# Designing a minibinder for the helical face of a STAS domain

The surface this binder covers is a mostly helical patch on a bacterial STAS domain-containing protein. It combines hydrophobic side chains, several lysines and a loop bearing aromatic residues.

Target sequence: MAFCFLKSLPWSERCLMKPGKNEIKEERVSDLLIWTCKGDVTYQTKPVLEEAYRRQESHPSSKILFNFESEAYFNSEGLKVLIDLMLKAKALNQHVAVSGLSDHFKKIFNMVGITKLAKLYDSFESALEAILGPDWELTRGKDGE

The starting minibinder, 67 residues long: NEEEEEEIAFEILSYLLDLLIRAYDQGEDPAVIERIERMFQSLYGRLMGDDDNEDDFEFFLRFFSRQ

The predicted pose of the binder on its target:
């Protein structure tokens, strides 16, 4: 009974009130580990990011790409979590890259000094091209079904 | 004391960062944003020090991330 009423509402009245949960999609291509991160990056992101990092510690990729989706918002606590992971990656000689930042967060990453730990790319595609080479679509597409 | 003063300075740095992030998000007056940026950069520079080598930079970031 209630479900029929909700289905009739225009999409503009749909609530975007889902809790800001973090989701990480993991993809491995050659020697690159890709984490596509959804959701705002805050202190609550810490366990999700730390678990993702822990899973690869026994067989670390030489390269990591953090791909932030959809206008990711960071606060200072989230940036500190990210910095801590990038320092761990540096200690394992993993080369870190970042894509998907807004212009404001690119500036913030530079002001905080994250750009000394990670290379920023303007887009996910430009990061993949730089890391995997001009044939990156073929290299990545091998994992397709 | 010096430890308390340093901790307070890093707390202020974190506060300025959050203030700047919120100012960007809310579309604040560019002049206000520029002032916050300069305050952040000034305090950051004092905490970082004059010598900008990789070891000092890593130590600074590790300490900042602990706060």

The binder's first helix lies against target Tyr73, Ser76 and Phe105. Its second crosses target Met111 and Val112, and its third runs along target Lys80, Ile83, Leu87 and Lys90.

All structures and outcomes here are computed, not measured. Each round makes replacements in the best design so far, called the baseline, and they are carried forward only if the variant ranks better.

## The Tyr73 loop and the edges of the site

What does D25E/Q67M do to the starting design?

Result: It ranks worse. Binder Glu25 rests against target Tyr73 as Asp25 did. Binder Met67 still grazes target Lys80, but loses the glutamine's faint contact with target Glu77. These small differences do not explain the decline.

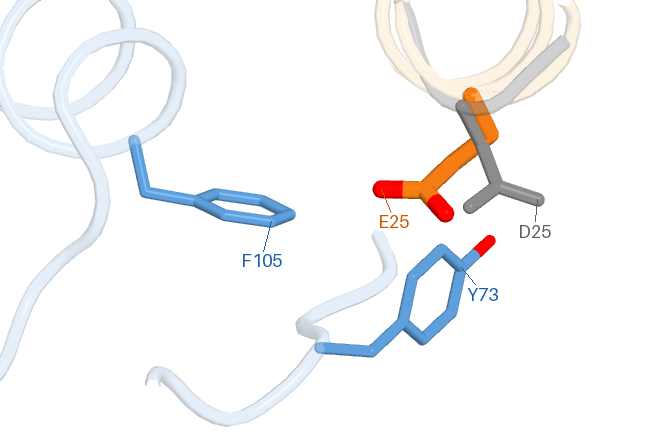
D25E beside target Tyr73 and Phe105, with the old side chain in gray, the new one in orange and target residues in blue. In every panel, a dashed line is a polar contact in that particular model; the text counts only contacts that most of the models share.

How does I21L/F57H fare?

Result: Predicted affinity rises, and both replacements enter the baseline. Binder Ile21 lay against target Tyr73, Asn75 and Phe105. Leu21 keeps the latter two, reaches Ser76 and makes a backbone hydrogen bond to Tyr73. Binder His57 retains the phenylalanine's contact with target Lys116 but not Gly113, while binder Leu61 gains target Val112 and Ile114.

Leucine branches farther from the backbone and may fit the loop more comfortably, but neither replacement can be credited alone.

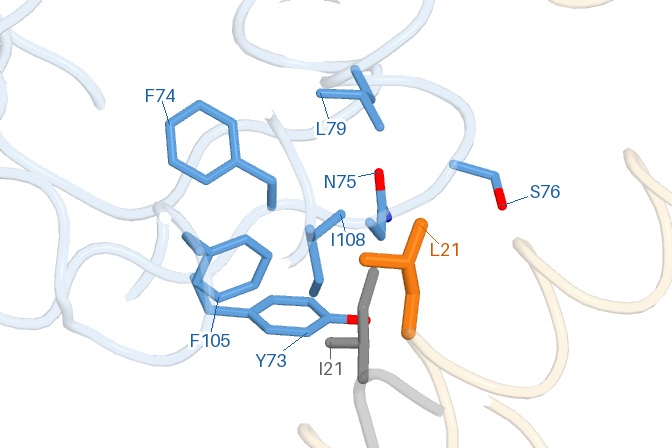
I21L among target Tyr73, Asn75, Ser76 and Phe105.

## The hydrophobic surface around Val112 and Ile83

What happens with E37T/Y44L in the second helix?

Result: The variant ranks far worse and binds in a different modelled orientation. Binder Thr37 still meets target Met111 but loses the glutamate's salt bridge to Lys107. Binder Tyr44 sat against target Val112, whereas Leu44 only skims that area. Losing either the charge pair or the ring could be responsible.

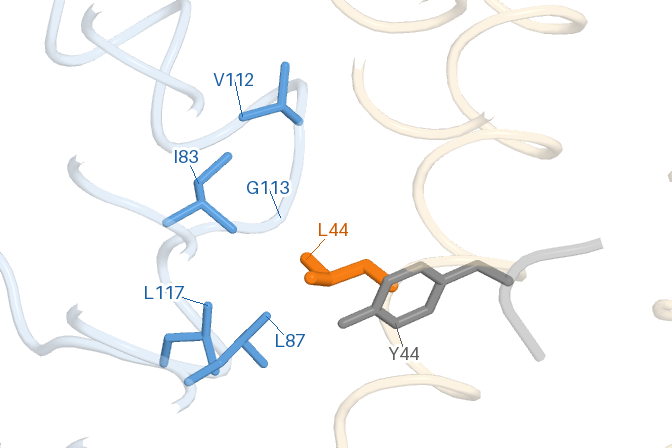
Y44L near target Ile83, Leu87 and Val112, with the old binder laid onto the new pose.

How does the third helix respond to L61I/S65E?

Result: The modelled interface deteriorates sharply. Binder Leu61 nestled among target Ile83, Val112, Ile114 and Leu117, but Ile61 meets Leu87 instead. Binder Ser65 lay against target Lys80 and Ile83, while Glu65 only brushes Lys80. Isoleucine is also hydrophobic, so any cost at position 61 probably comes from shape, though the glutamate may contribute too.

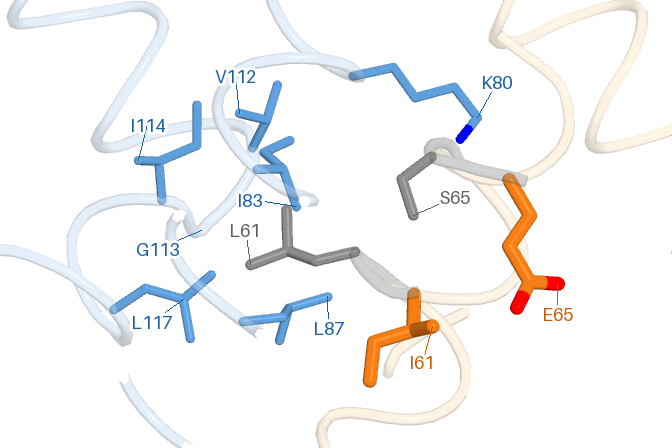
L61I/S65E with target Lys80, Ile83, Leu87 and Val112.

What about E54D/S65A, which trims both side chains?

Result: The ranking is about the same. Binder Asp54 forms a salt bridge with target Lys116, which Glu54 hardly reached. Binder Ala65 keeps target Lys80 but lets go of Ile83. The serine hydroxyl seems dispensable, unless the new bridge masks its loss.

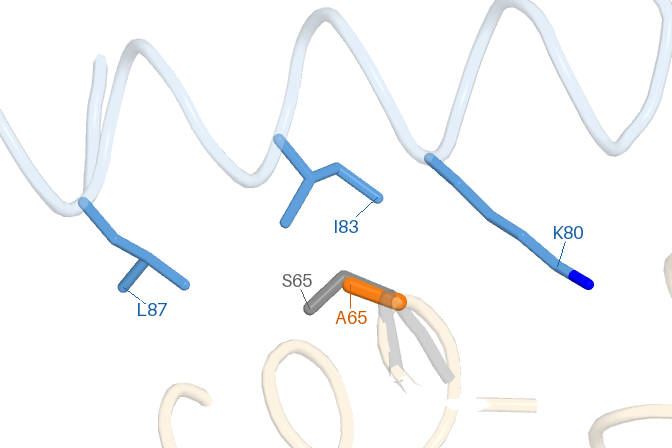
S65A facing target Lys80, Ile83 and Leu87.

Where does E54D/L61V rank?

Result: Far worse than the baseline. The binder shifts, its Asp54 finds no lasting partner, and its Val61 gives up the leucine's hydrophobic cluster for a glancing touch on target Leu87. Since E54D was tolerated in the previous round, the likelier cause is valine's shorter reach.

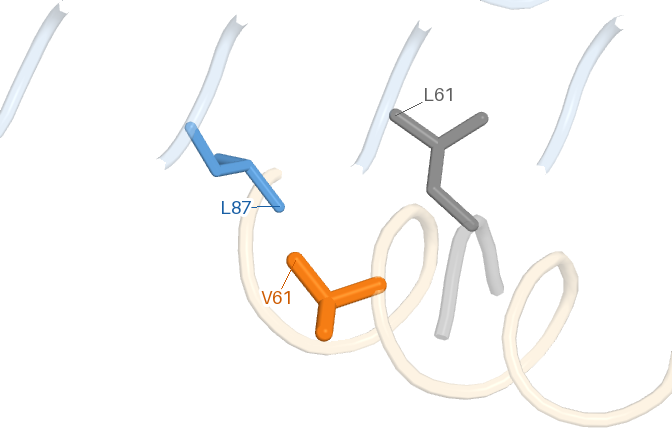
L61V near target Leu87, with the old binder superimposed on the new pose.

## From Tyr73 across to Met111

What follows from D25M/Q41W, which adds hydrophobic bulk?

Result: Predicted affinity is essentially unchanged. Binder Asp25 touched target Tyr73 and binder Gln41 touched target Met111, but the binder now sits differently and neither new side chain has a steady contact. Added hydrophobic surface does not necessarily end up in the interface.

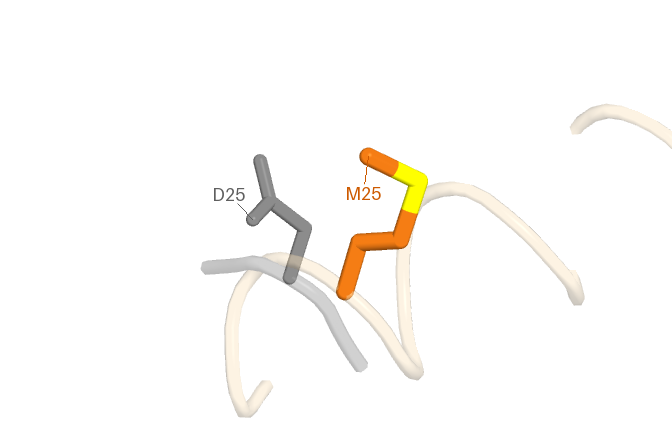
D25M, with the old binder overlaid on the new pose.

Does L17I/L20E change the ranking?

Result: Not appreciably. Binder Leu17 rested on target Val112, and binder Leu20 grazed target Ile108 and Met111. The variant adopts another orientation in which neither replacement holds on to the target. The contacts do not explain why the ranking survives.

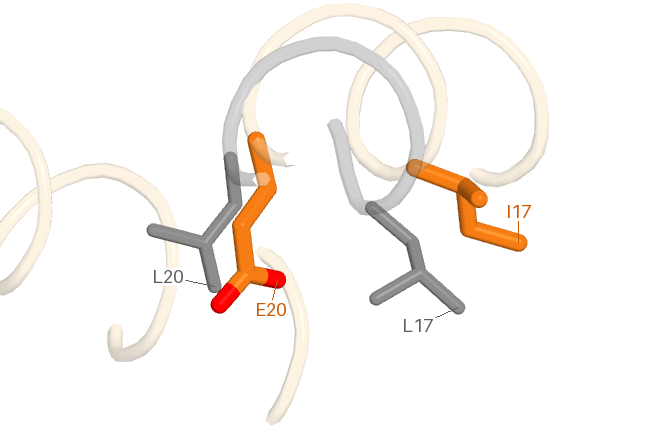
L17I/L20E, with the old binder aligned to the new pose.

## Leu87 and the surrounding lysines

What is the effect of E58D/R62W?

Result: The pair is predicted to destabilize the complex greatly. Binder Asp58 preserves the salt bridge to target Lys90 but loses the glutamate's contact with Leu87. Binder Trp62 only grazes that leucine, where Arg62 lay against it. Long charged side chains also offer hydrocarbon stems, and losing that packing may be the cost here.

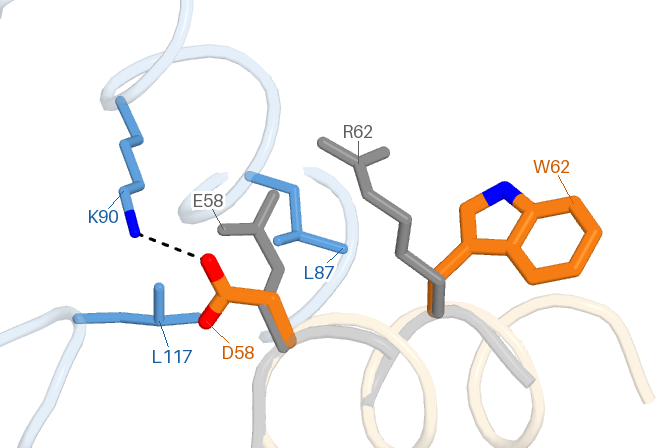
E58D/R62W beside target Leu87, Lys90 and Leu117.

How does H57F/S65D compare with the baseline?

Result: It ranks far worse. Binder His57 met target Lys116, and binder Ser65 met target Lys80 and Ile83, but the variant cannot be placed reliably enough to read new contacts. Phe57 was accommodated in the starting design, which casts suspicion on Asp65 without settling the matter.

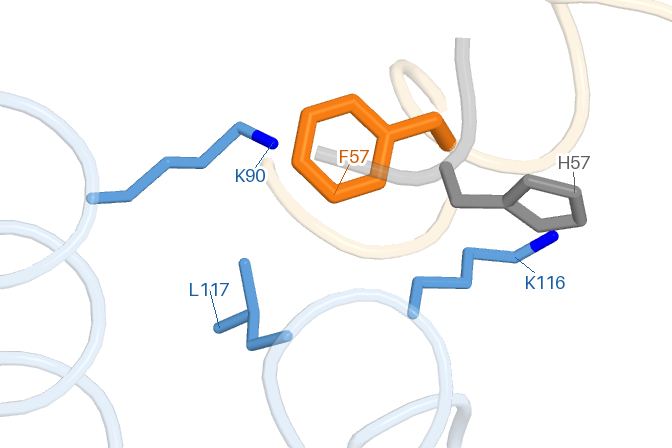
H57F with target Lys90, Lys116 and Leu117.

What comes of altering the charges with E37R/R62S?

Result: The predicted effect is roughly neutral. Binder Glu37 paired with target Lys107, and binder Arg62 covered target Leu87. Neither replacement keeps a stable contact, yet the binder also settles into a different arrangement, so this says little about what the original one needs.

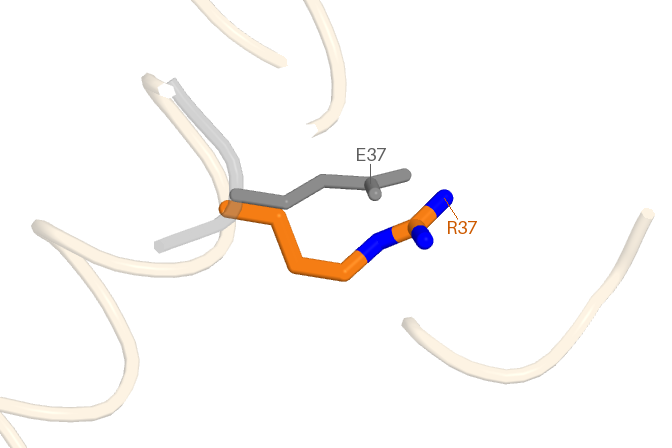
E37R, with the old binder placed over the new pose.

And L21I/E58Y?

Result: The variant ranks about level with the baseline. Binder Ile21 touches target Tyr73 and Asn75 but lacks the backbone hydrogen bond seen with leucine. Binder Tyr58 trades the salt bridge and Leu87 contact for packing against target Lys90, Lys116 and Leu117. Position 58 may not need a charge, although opposing effects could be cancelling.

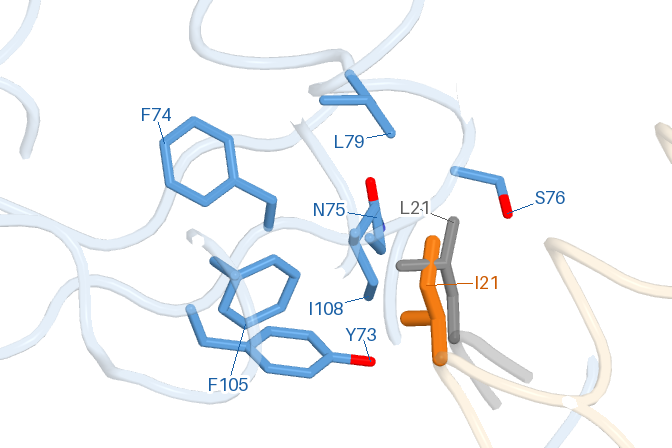
L21I among target Tyr73, Asn75, Ser76 and Phe105.

## Along the helix from Lys80 to Lys90

What does E54D/F64V do?

Result: Predicted affinity falls. Binder Phe64 spread across target Ser76, Leu79, Lys80 and Ile83, while Val64 only just reaches the last two. Binder position 54 stays marginal with either acid. The lost aromatic coverage is the more plausible cause.

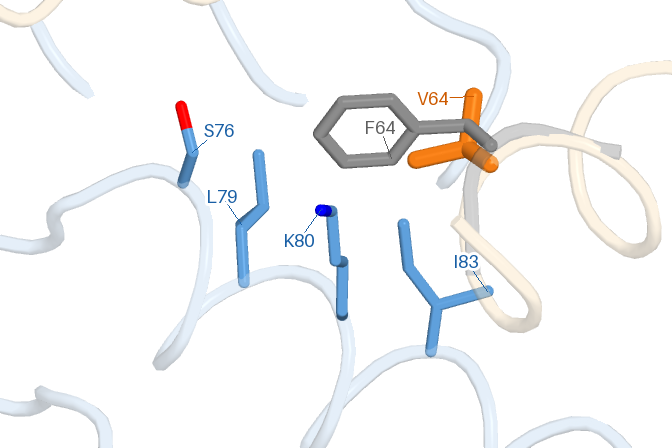
F64V against target Ser76, Leu79, Lys80 and Ile83.

What happens when D25G/E58I removes two acidic side chains?

Result: The modelled interface improves, and this variant becomes the baseline. Binder Ile58 gives up the salt bridge and Leu87 contact to lie against target Lys90 and Leu117. Binder Gly25 retains only a trace of the aspartate's contact with target Tyr73, and binder Leu20 settles onto target Ile108.

Isoleucine may suit the lysine's hydrocarbon stem and the nearby leucine. However, Tyr58 reached both without a net gain, and the glycine's contribution is not separated out.

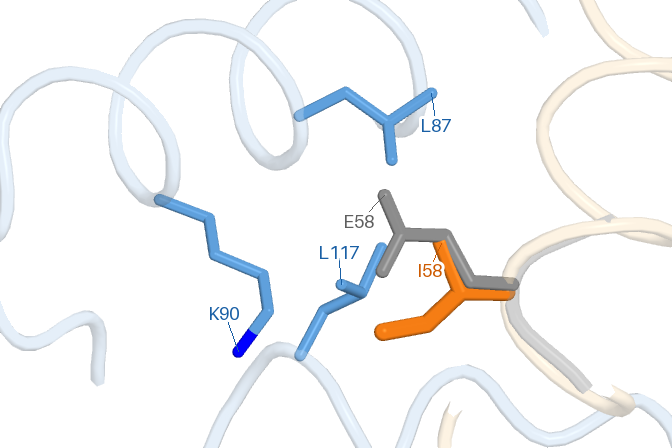
E58I beside target Leu87, Lys90 and Leu117.

How does F64Y/S65A fare?

Result: Predicted affinity holds about steady, with a shift in the binder's placement. Binder Tyr64 keeps target Lys80 and Ile83 but loses Ser76 and Leu79, and binder Ala65 keeps only Ile83. A second kind of aromatic ring appears acceptable at position 64.

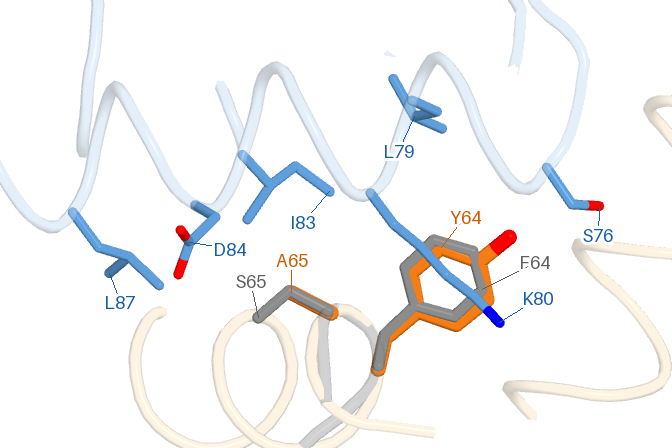
F64Y/S65A with target Ser76, Leu79, Lys80 and Ile83.

What if G25W/L61W introduces two tryptophans?

Result: The predicted effect is negative. Binder Trp25 spreads over target Asp40, Thr42 and the Tyr73 loop, which glycine scarcely touched. Binder Trp61 keeps the leucine's partners, adds target Leu87 and Gly113, and hydrogen-bonds to the Val112 backbone.

Elsewhere, binder Leu21 loses its hydrogen bond to target Tyr73, and binder Ile58 and Ser65 lose target Leu117 and Ile83, respectively. The large rings may gain their contacts at the expense of the overall fit.

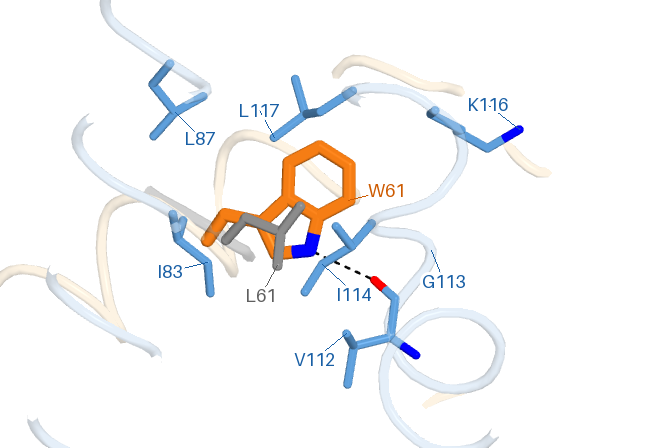
L61W among target Ile83, Leu87, Val112, Ile114 and Leu117.

Does R22A/F64Y make a difference?

Result: The ranking hardly moves. Binder position 22 only brushes target Tyr73, as either arginine or alanine. Binder Tyr64 again covers target Lys80 and Ile83 without the phenylalanine's reach to Ser76 and Leu79, supporting the idea that either ring will serve.

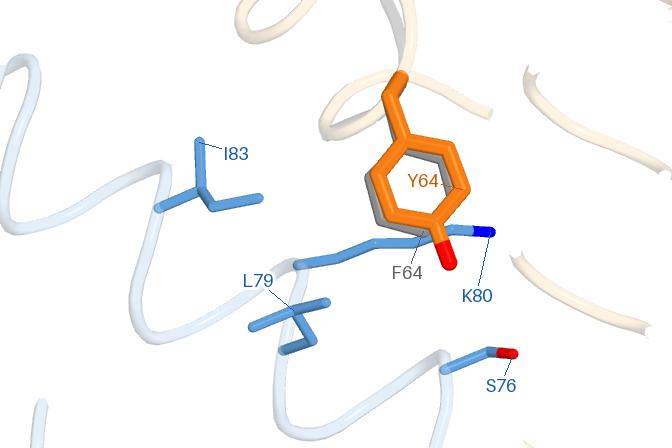
F64Y facing target Ser76, Leu79, Lys80 and Ile83.

## Met111, Val112 and the Asp84 edge

Where does F40K/Y44W land?

Result: It ranks worse. Binder Phe40 covered target Met111 and Val112, with binder Tyr44 also on Val112. The binder reorients, and neither replacement maintains contact. A charged lysine is plausibly a poor match for this nonpolar patch, though the tryptophan's bulk may also matter.

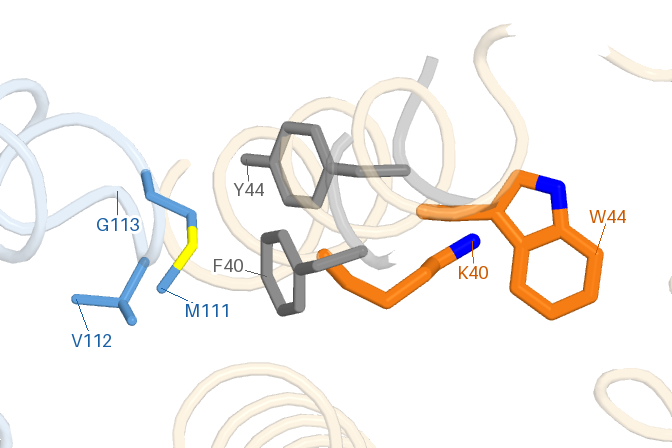
F40K/Y44W near target Met111, Val112 and Gly113.

What is predicted for Y44L/S65D?

Result: Predicted affinity falls steeply. Binder Leu44 loses the tyrosine's hold on target Val112. Binder Asp65, replacing a serine that lay against target Lys80 and Ile83, puts a negative charge near target Asp84. Lost packing and repulsion could both contribute: each replacement appeared in an earlier large decline, but neither is tested alone.

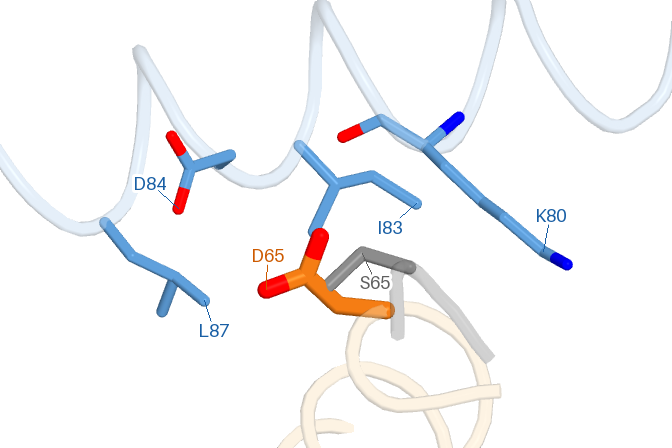
S65D beside target Lys80, Ile83, Asp84 and Leu87.

## The whole interface

The best design overall carries I21L/D25G/F57H/E58I. It ranks better than the start, and its interface is predicted with confidence.

Final sequence: NEEEEEEIAFEILSYLLDLLLRAYGQGEDPAVIERIERMFQSLYGRLMGDDDNEDDHIFFLRFFSRQ

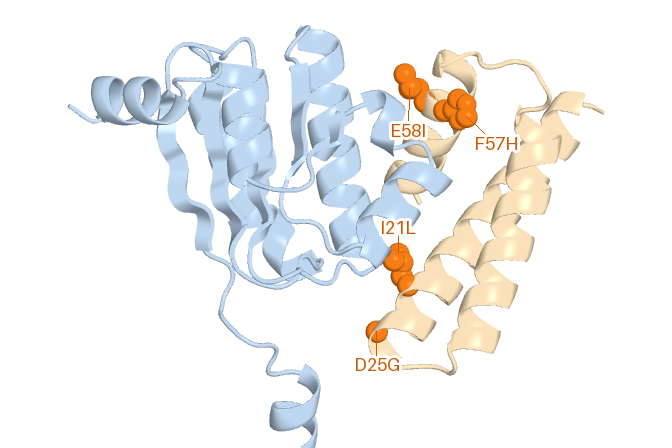
The final complex, with the target in pale blue, the binder in pale orange and side chains that differ from the start as orange spheres.

The predictions favor a hydrophobic center with closely matched shapes. Binder position 61 does best as leucine, fitting among target Ile83, Val112, Ile114 and Leu117. Position 64 favors an aromatic ring over target Lys80 and Ile83, and binder Phe40 and Tyr44 are worth keeping over the Met111 and Val112 patch.

Around that center, the favored binder pairs Leu21 at the target's Tyr73 loop with His57 at target Lys116, and Gly25 with an Ile58 that reaches target Lys90 and Leu117. It retains Glu37 opposite target Lys107 and Arg62 on target Leu87, although a differently placed variant ranks similarly without them. Binder position 65 suits a small, uncharged residue such as serine or alanine.

Because the replacements come in pairs, these preferences are inferences. On the binder, the predictions argue against isoleucine, valine or tryptophan at 61, valine at 64, lysine at 40, leucine or tryptophan at 44, the combination of Asp58 and Trp62, and an acidic side chain at 65, next to target Asp84.